# Shaping a minibinder against a Corynebacterium methyltransferase

## The starting interface

The starting design was a 93-residue minibinder that laid its single strand alongside the amino-terminal strand of a class I SAM-dependent methyltransferase from Corynebacterium.

Target sequence: MYKLVPKSLTLEARKKAQQHIEAYLRNEPRPRLHLGVGPIILPGWINSDVSPLHRDIITIDATEPLPFPENSLEAVFCEHLIEHLPFTAGQTMIAEVFRVLRPGSIFRLSTPDLQRLRELLVNDRDEVPEKYVRVINSTFGEDLCGRDPAFTLNSSFCDYGHIFLYTREVLQRAFETEGFNSLSWTMPFVSEHELLTGLEDHGRLLGDERLNSFECMVLEGSKPSKG

Starting design: GPPTEADAAAFVRDLARAGGPSRRVLRAMLSNADDVDDPDETADGIVDHYEVEADTDASPAENRERVRQLLALVLRLLKRSRAMRRRVREALR

Backbone model:
Amino acid sequence: MYKLVPKSLTLEARKKAQQHIEAYLRNEPRPRLHLGVGPIILPGWINSDVSPLHRDIITIDATEPLPFPENSLEAVFCEHLIEHLPFTAGQTMIAEVFRVLRPGSIFRLSTPDLQRLRELLVNDRDEVPEKYVRVINSTFGEDLCGRDPAFTLNSSFCDYGHIFLYTREVLQRAFETEGFNSLSWTMPFVSEHELLTGLEDHGRLLGDERLNSFECMVLEGSKPSKG
Amino acid sequence: GPPTEADAAAFVRDLARAGGPSRRVLRAMLSNADDVDDPDETADGIVDHYEVEADTDASPAENRERVRQLLALVLRLLKRSRAMRRRVREALR
Repeated sequence: MYKLVPKSLTLEARKKAQQHIEAYLRNEPRPRLHLGVGPIILPGWINSDVSPLHRDIITIDATEPLPFPENSLEAVFCEHLIEHLPFTAGQTMIAEVFRVLRPGSIFRLSTPDLQRLRELLVNDRDEVPEKYVRVINSTFGEDLCGRDPAFTLNSSFCDYGHIFLYTREVLQRAFETEGFNSLSWTMPFVSEHELLTGLEDHGRLLGDERLNSFECMVLEGSKPSKG
Repeated sequence: GPPTEADAAAFVRDLARAGGPSRRVLRAMLSNADDVDDPDETADGIVDHYEVEADTDASPAENRERVRQLLALVLRLLKRSRAMRRRVREALR
């Protein structure tokens, strides 16, 4: 009978993490935070996850206050994390990201687009959506699922630990409500901001980047400049 | 001896039943298994972040090493075994 208990709750571990963050902020002119990283490490970023899969990942629970001073970060990147949170916890995360970002700085977030997934519920699909259905459905066993998008949608809602799937409208309102402006809908790997180009890795999991570009939406929002 | 697939299955059940952080680690492994290039390094990273509690007569060091081995084996099986992926999904439901 084995159980895992996080060290991150100990006083010693919290002091170590705080010292690491303070040193990073002191020495890095463009401090950057990567939330919910899985095993993916971005060099030069603070890489964080609630369930770290690598020694160099700092334990951060995105549903709690972030361990950074207000106005301390130049960028925050979050790939396929917010859909794993209850809606209200997602809003808390967006609010905390707003707080820790420097004025004029950017939050970049990618997450499945519920509207794109809903569009799979048709009889005649174009090549990429059809391939997406087949790839996702293959996880259920070949003979049970076929090409029926019901299995595709149920996987999106019920597997992977997804709790709340966003539409573009809901995500945009969430950013605006927490104070972000200059919202920009973009594509994986593409950004007008140098720090935010080439970051996504989700398409590798799907085996075809077109599938990632189909299923996900990418939103960048700016914290307003002081004037 | 080295852990078997049956040992890995029992370990998956232990983590799912323990709930909380243990269950979250299991889900993180399932969600990210295809991105894990080195299961032994990942297992090392996980045990660096957690204390291992065990209801055994073994020492804490022995229990930690056993859990590291089990984590590595589960990660390897998740990459190559539909049966293991299905087992973890069912345990997490």

Binder Glu51 and Glu53 paired through their backbones with target Val5 and Lys3, while binder Tyr50 rested on target Leu4, Val5 and Pro6. Helices 1 and 4 flanked target Tyr2, and helices 2 and 3 reached the loops carrying target Pro39, Leu53 and Leu205.

All structures and binding outcomes here were computed, not measured. Each design was compared with the baseline, the best design up to that point, and every replacement refers to the binder.

## Around the target's amino terminus

With D14Y in helix 1 and V47R in helix 3, predicted binding was essentially unchanged. Tyr14 kept the aspartate's contact with target Met1 but not its hydrogen bond to the target's Tyr2 backbone, and Arg47 found no lasting partner. The starting design remained the baseline.

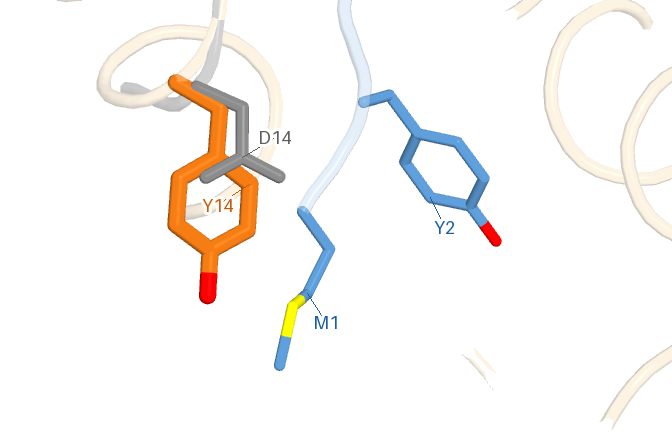
D14Y beside target Met1 and Tyr2, with the old side chain gray, the new one orange and target residues blue. Only one of the repeated predictions is pictured each time, with dashes for its possible hydrogen bonds; the text follows the consensus of the predictions, so the two can differ.

The design combining R24T in helix 2 with H49K in helix 3 ranked worse. Position 24 only grazed the target either way. Lys49 still touched target Pro52 and added target Arg55, but lost the histidine's hydrogen bond to the target's His54 backbone. A flexible cation may have suited this loop less than the compact ring did.

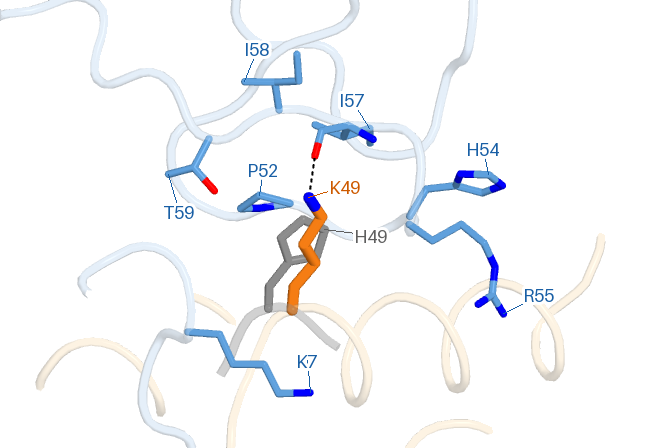
H49K among target Lys7, Pro52, His54, Arg55 and Ile57.

Two strand replacements, Y50V and E53W, gave a far poorer predicted binder. No reliable binding arrangement emerged, so new contacts could not be read. Valine may have been too small to cover target Leu4 to Pro6, or tryptophan too bulky beside target Val5.

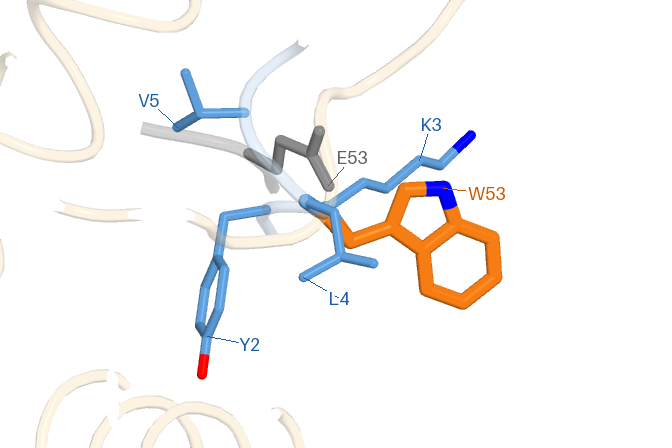
E53W alongside target Tyr2 to Val5.

## Helix 2 and the paired strand

F11L in helix 1 and D34I in helix 2 together improved predicted binding. Leu11, like the phenylalanine, lay against target Tyr2. Whereas Asp34 had only skimmed target Arg204 and Leu205, Ile34 nestled against target Phe140 and Leu205. That greasy patch plausibly preferred a hydrocarbon to a carboxylate, although neither replacement was tested alone. Both entered the baseline.

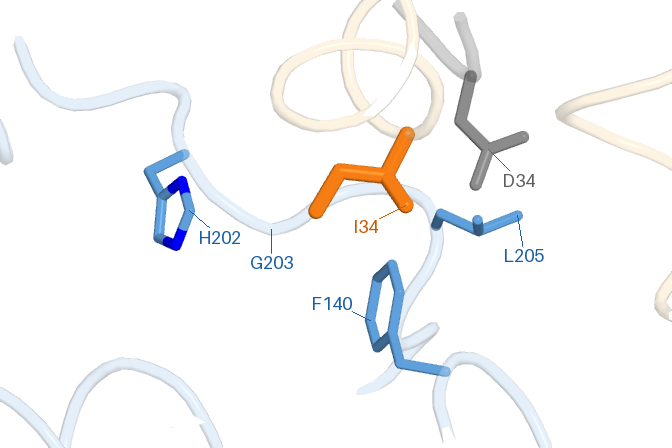
D34I near target Phe140 and Leu205.

The next design carried L11F, R27F, E51D and R85H, and ranked about level. Phe11 still met target Tyr2, and Asp51 preserved the backbone pairing with target Val5. Phe27 gained packing on target Tyr160 and Gly161, while His85 in helix 5 lost the arginine's hydrogen bond to the target's Thr139 backbone. These effects may have cancelled, and none of the replacements was kept.

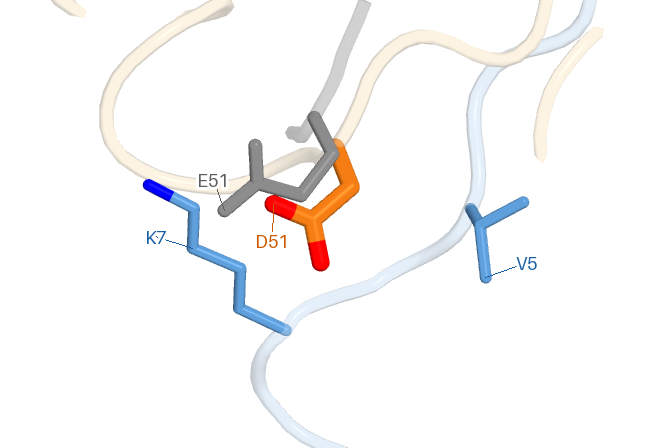
E51D beside target Val5 and Lys7.

S22F in helix 2, paired with E53D, was expected to hurt binding. Phe22 traded the serine's hydrogen bond to the target's Leu4 backbone for contact with target Lys3 and Leu4, and binder Ala18 and Val25 lost their hold there, suggesting crowding. The shorter Asp53 stayed paired with target Lys3 but no longer reached target Val5.

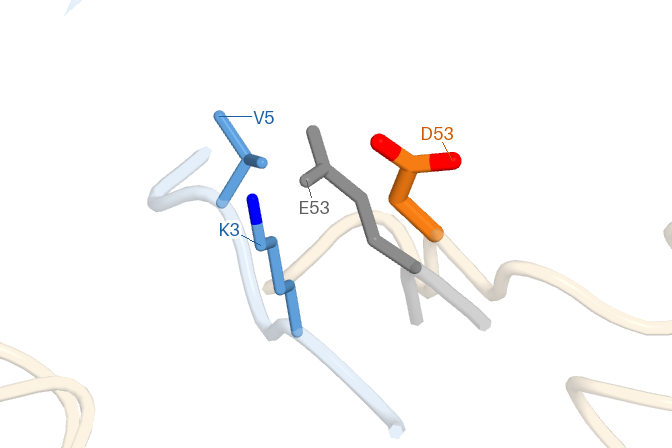
E53D next to target Lys3 and Val5.

Predicted binding was reduced with Y50L and R89Q, and the binder shifted on the target. Leu50 retained target Leu4 and Pro6 but let go of Val5. In helix 5, Gln89 lost the arginine's salt bridge to target Glu142 and its hydrogen bond to the target's Phe140 backbone. Either the smaller packing surface or the missing charge could have been responsible.

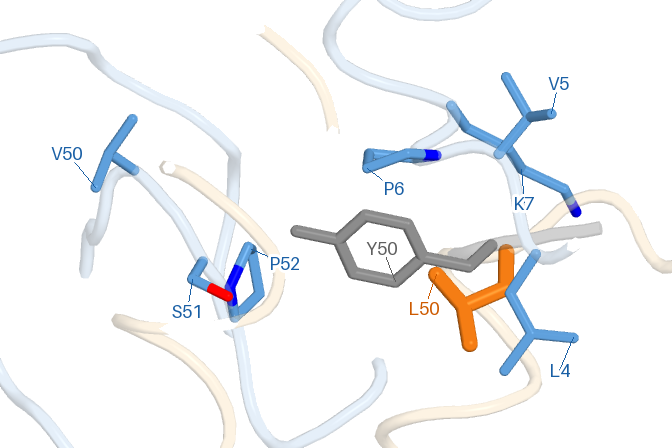
Y50L against target Leu4, Val5 and Pro6.

A design bearing E41K, Y50R, D55R and R89M ranked far worse and had no dependable placement. It put a charge where binder Tyr50 had covered nonpolar side chains, and removed the salt bridge from binder Arg89. It also reversed the charges of binder Glu41 and Asp55, which had hydrogen-bonded to target His54 and Met1, respectively. The causes could not be separated.

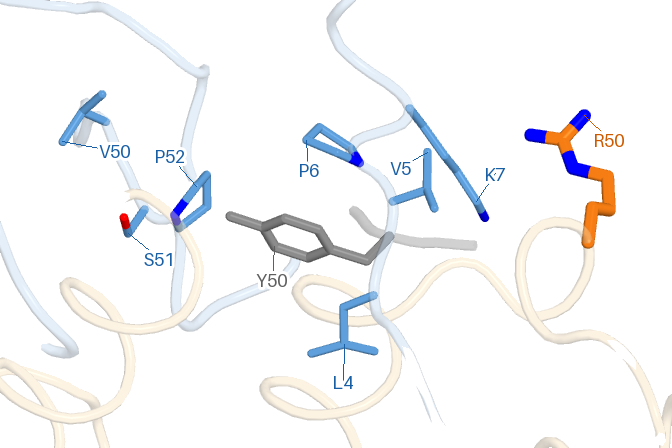
Y50R overlaid on the baseline pose, near target Leu4 to Lys7.

## The loops facing helix 2

On its own, D35L was expected to make a stronger binder. Asp35 had touched target Pro39 and Ile40 and hydrogen-bonded to the target's Gly203 backbone. Leu35 instead packed against target Pro39, Arg204 and Leu205. Covering this largely nonpolar surface was apparently worth more than the hydrogen bond, and D35L was carried forward.

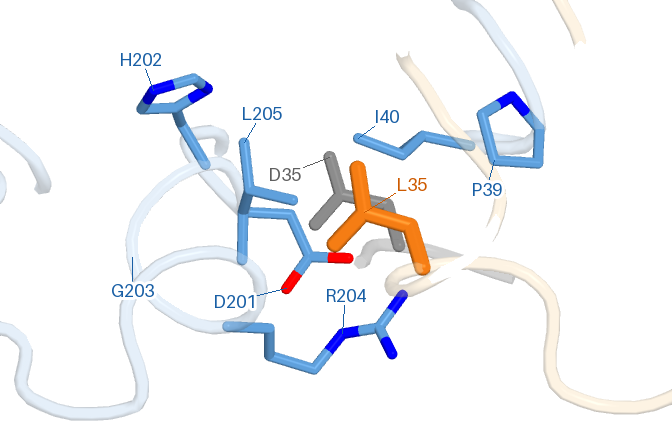
D35L among target Pro39, Ile40, Gly203, Arg204 and Leu205.

R24Q left predicted binding much as it was and was not retained. Both side chains merely brushed target Ser51, so the positive charge seemed to contribute little.

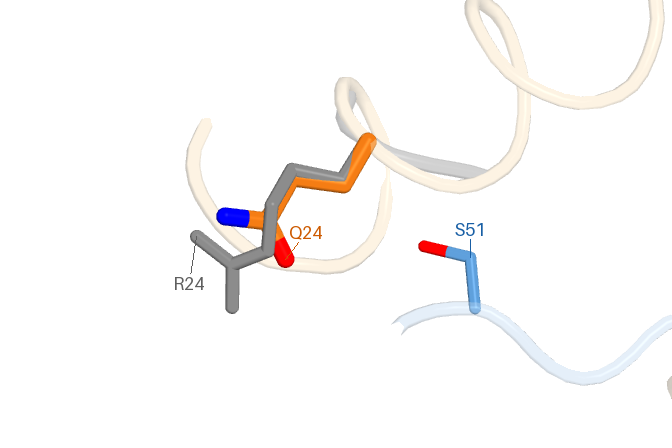
R24Q near target Ser51.

The I34G design also ranked alongside the baseline, which kept its isoleucine. Glycine gave up the packing on target Phe140 and Leu205, and binder Arg82 and Arg85 lost hydrogen bonds, while binder Ala28 and Leu35 gained contacts. Ile34 thus appeared dispensable. If position 34 contributed to the earlier gain, removing the aspartate may have been what mattered.

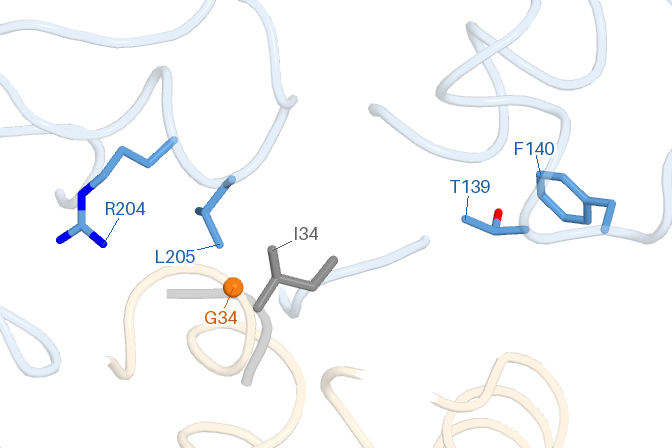
I34G near target Phe140, Arg204 and Leu205.

Combining P21A with A58Q made no appreciable difference to predicted binding, and the baseline stood. Ala21 met target Pro6 as the proline had, suggesting that a small nonpolar group sufficed. Loop position 58 made no persistent target contact in either form.

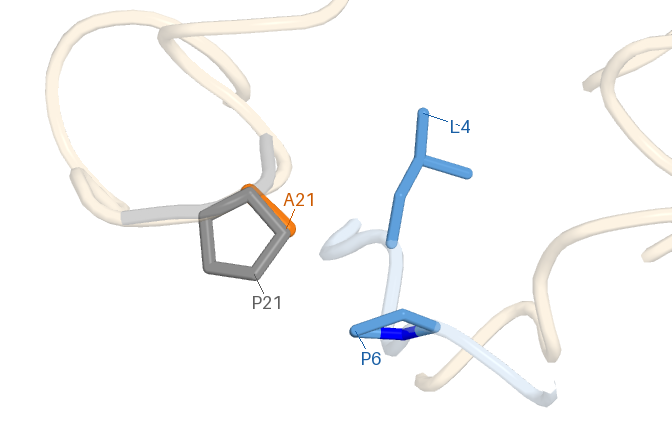
P21A beside target Leu4 and Pro6.

L30Y, S31N, A58Q and R80S together produced a better predicted binder. Leu30 had made no stable contact, whereas Tyr30 lay against the rings of target Phe140 and Tyr160. Asn31 went beyond the serine's glancing touch, packing on target Tyr160 and hydrogen-bonding to its backbone. Positions 58 and 80 stayed off the interface, making the helix 2 pair the likelier, though unisolated, source of the gain. All four joined the baseline.

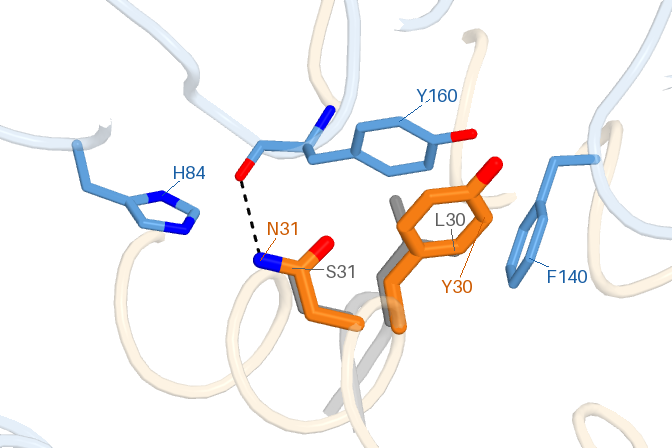
S31N and L30Y near target His84, Phe140 and Tyr160.

## Helix 3 and the adjoining strand

The single replacement H49Y reduced predicted binding. Tyr49 kept the histidine's interactions and added packing on target His54, Arg55 and Ile57, plus a hydrogen bond to the Arg55 backbone. Binder Asn32, however, lost touch with target Leu53. The contacts did not readily explain the decline, though the larger ring may have disturbed the fit.

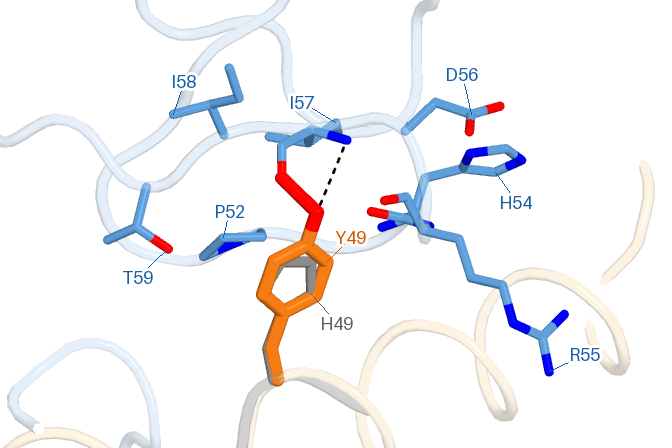
H49Y within the target segment from Pro52 to Thr59.

With I46Q and E53D, the design was expected to be a much weaker binder, and no credible complex was obtained. Ile46 had packed on target Leu53, a poor partner for a polar amide. Because an earlier design containing Asp53 had still docked, the loss of isoleucine was suspect, though not tested alone.

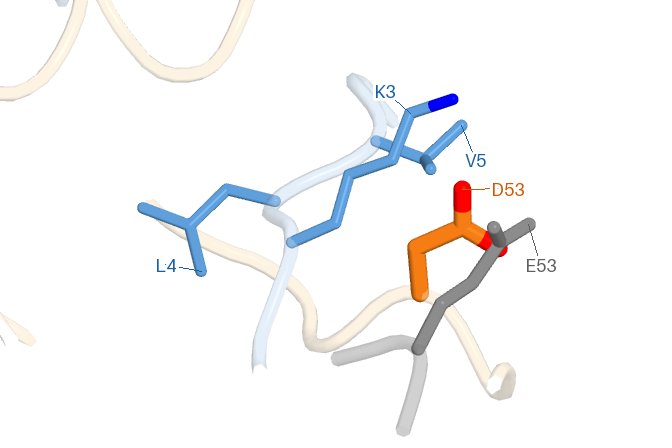
E53D overlaid on the baseline pose, beside target Lys3 to Val5.

The combination of V36T, E41W, V52L and V67L ranked worse. Thr36 and Trp41 kept their predecessors' contacts with target Pro39 and His54, respectively. Leu52 now pressed on target Tyr2, as did Leu67 in place of the valine, while binder Asp14 and Asn63 lost packing there. Binder Asp55 also lost its hydrogen bond to target Met1. The added bulk may have overfilled this corner.

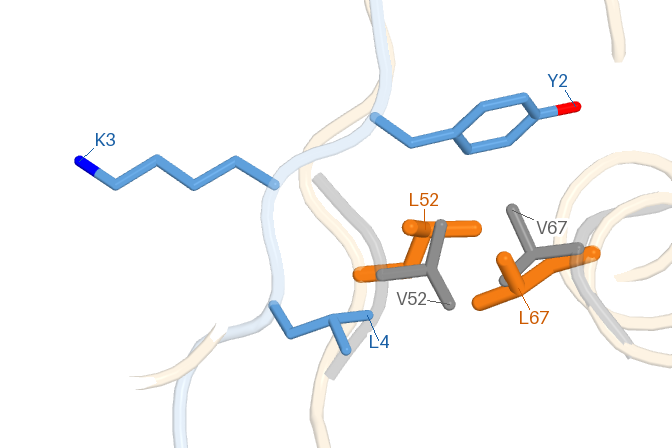
V52L and V67L near target Tyr2, Lys3 and Leu4.

A28L with Y50K sharply reduced predicted binding, leaving the binder's position unresolved. Leucine might have crowded target Leu53, which binder Ala28 had touched, while lysine offered a charged chain where the tyrosine ring had covered target Leu4 to Pro6.

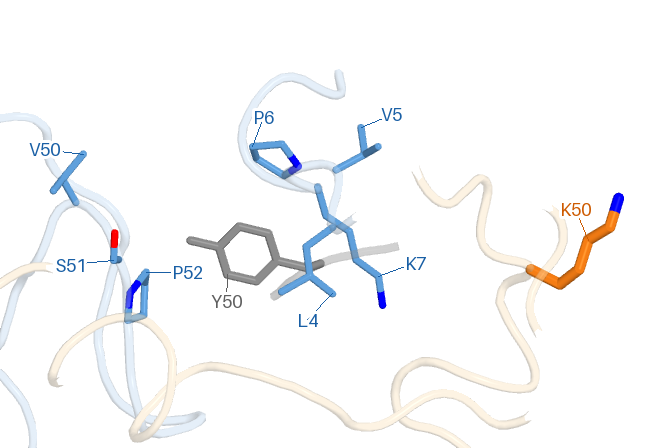
Y50K overlaid on the baseline pose, near target Leu4 to Lys7.

L35M with Y50T gave a much poorer predicted binder, likewise without a trustworthy pose. Methionine preserved the nonpolar character that had suited target Pro39 and Leu205. The small, polar threonine, unlikely to span the tyrosine's contacts, was therefore the more probable cause.

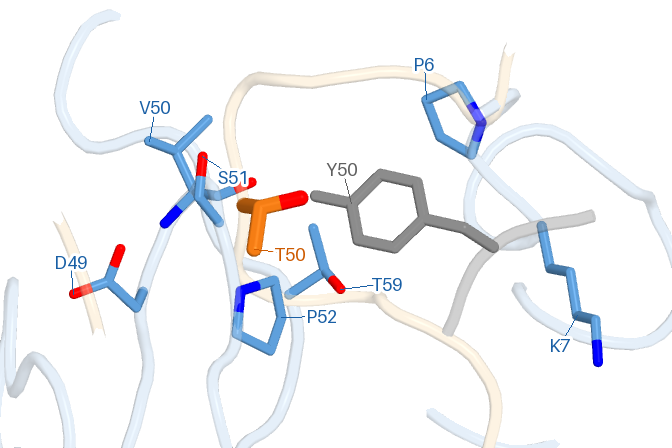
Y50T overlaid on the baseline pose, near target Pro6, Lys7 and Pro52.

## What the target's surface favored

The best design carried F11L, L30Y, S31N, D34I, D35L, A58Q and R80S. It ranked far better than the start, with a confidently predicted interface.

Final design: GPPTEADAAALVRDLARAGGPSRRVLRAMYNNAILVDDPDETADGIVDHYEVEADTDQSPAENRERVRQLLALVLRLLKSSRAMRRRVREALR

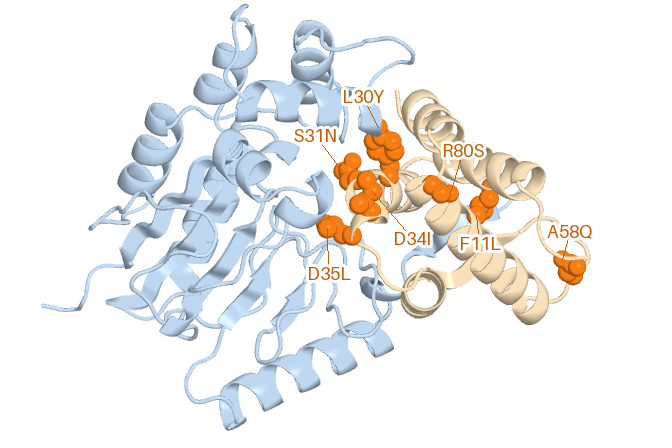
The final complex, with the target pale blue, the binder pale orange and side chains differing from the start as orange spheres.

The predictions favored preserving the strand pairing at binder positions 51 and 53, with a broad aromatic side chain at 50. Every design lacking Tyr50 ranked worse, and only the one with leucine kept a reliable pose, although each carried other replacements. The same caveat applied to keeping Glu53, the hydrogen-bonding Ser22, the nonpolar Ile46 and Arg89, which faced the target's acidic Glu142 and Asp159. At 49, histidine fared better than tyrosine and probably lysine.

Along helix 2, the clearest preference was for leucine over aspartate at 35, against target Pro39 and Leu205. An aromatic ring at 30 and a hydrogen-bonding amide at 31 appeared to suit target Phe140 and Tyr160, while positions 21, 24 and 34 tolerated change. The predictions argued against small or charged residues at 50, carboxylates against the nonpolar patch at target Leu205, and extra bulk around target Tyr2 and Leu4.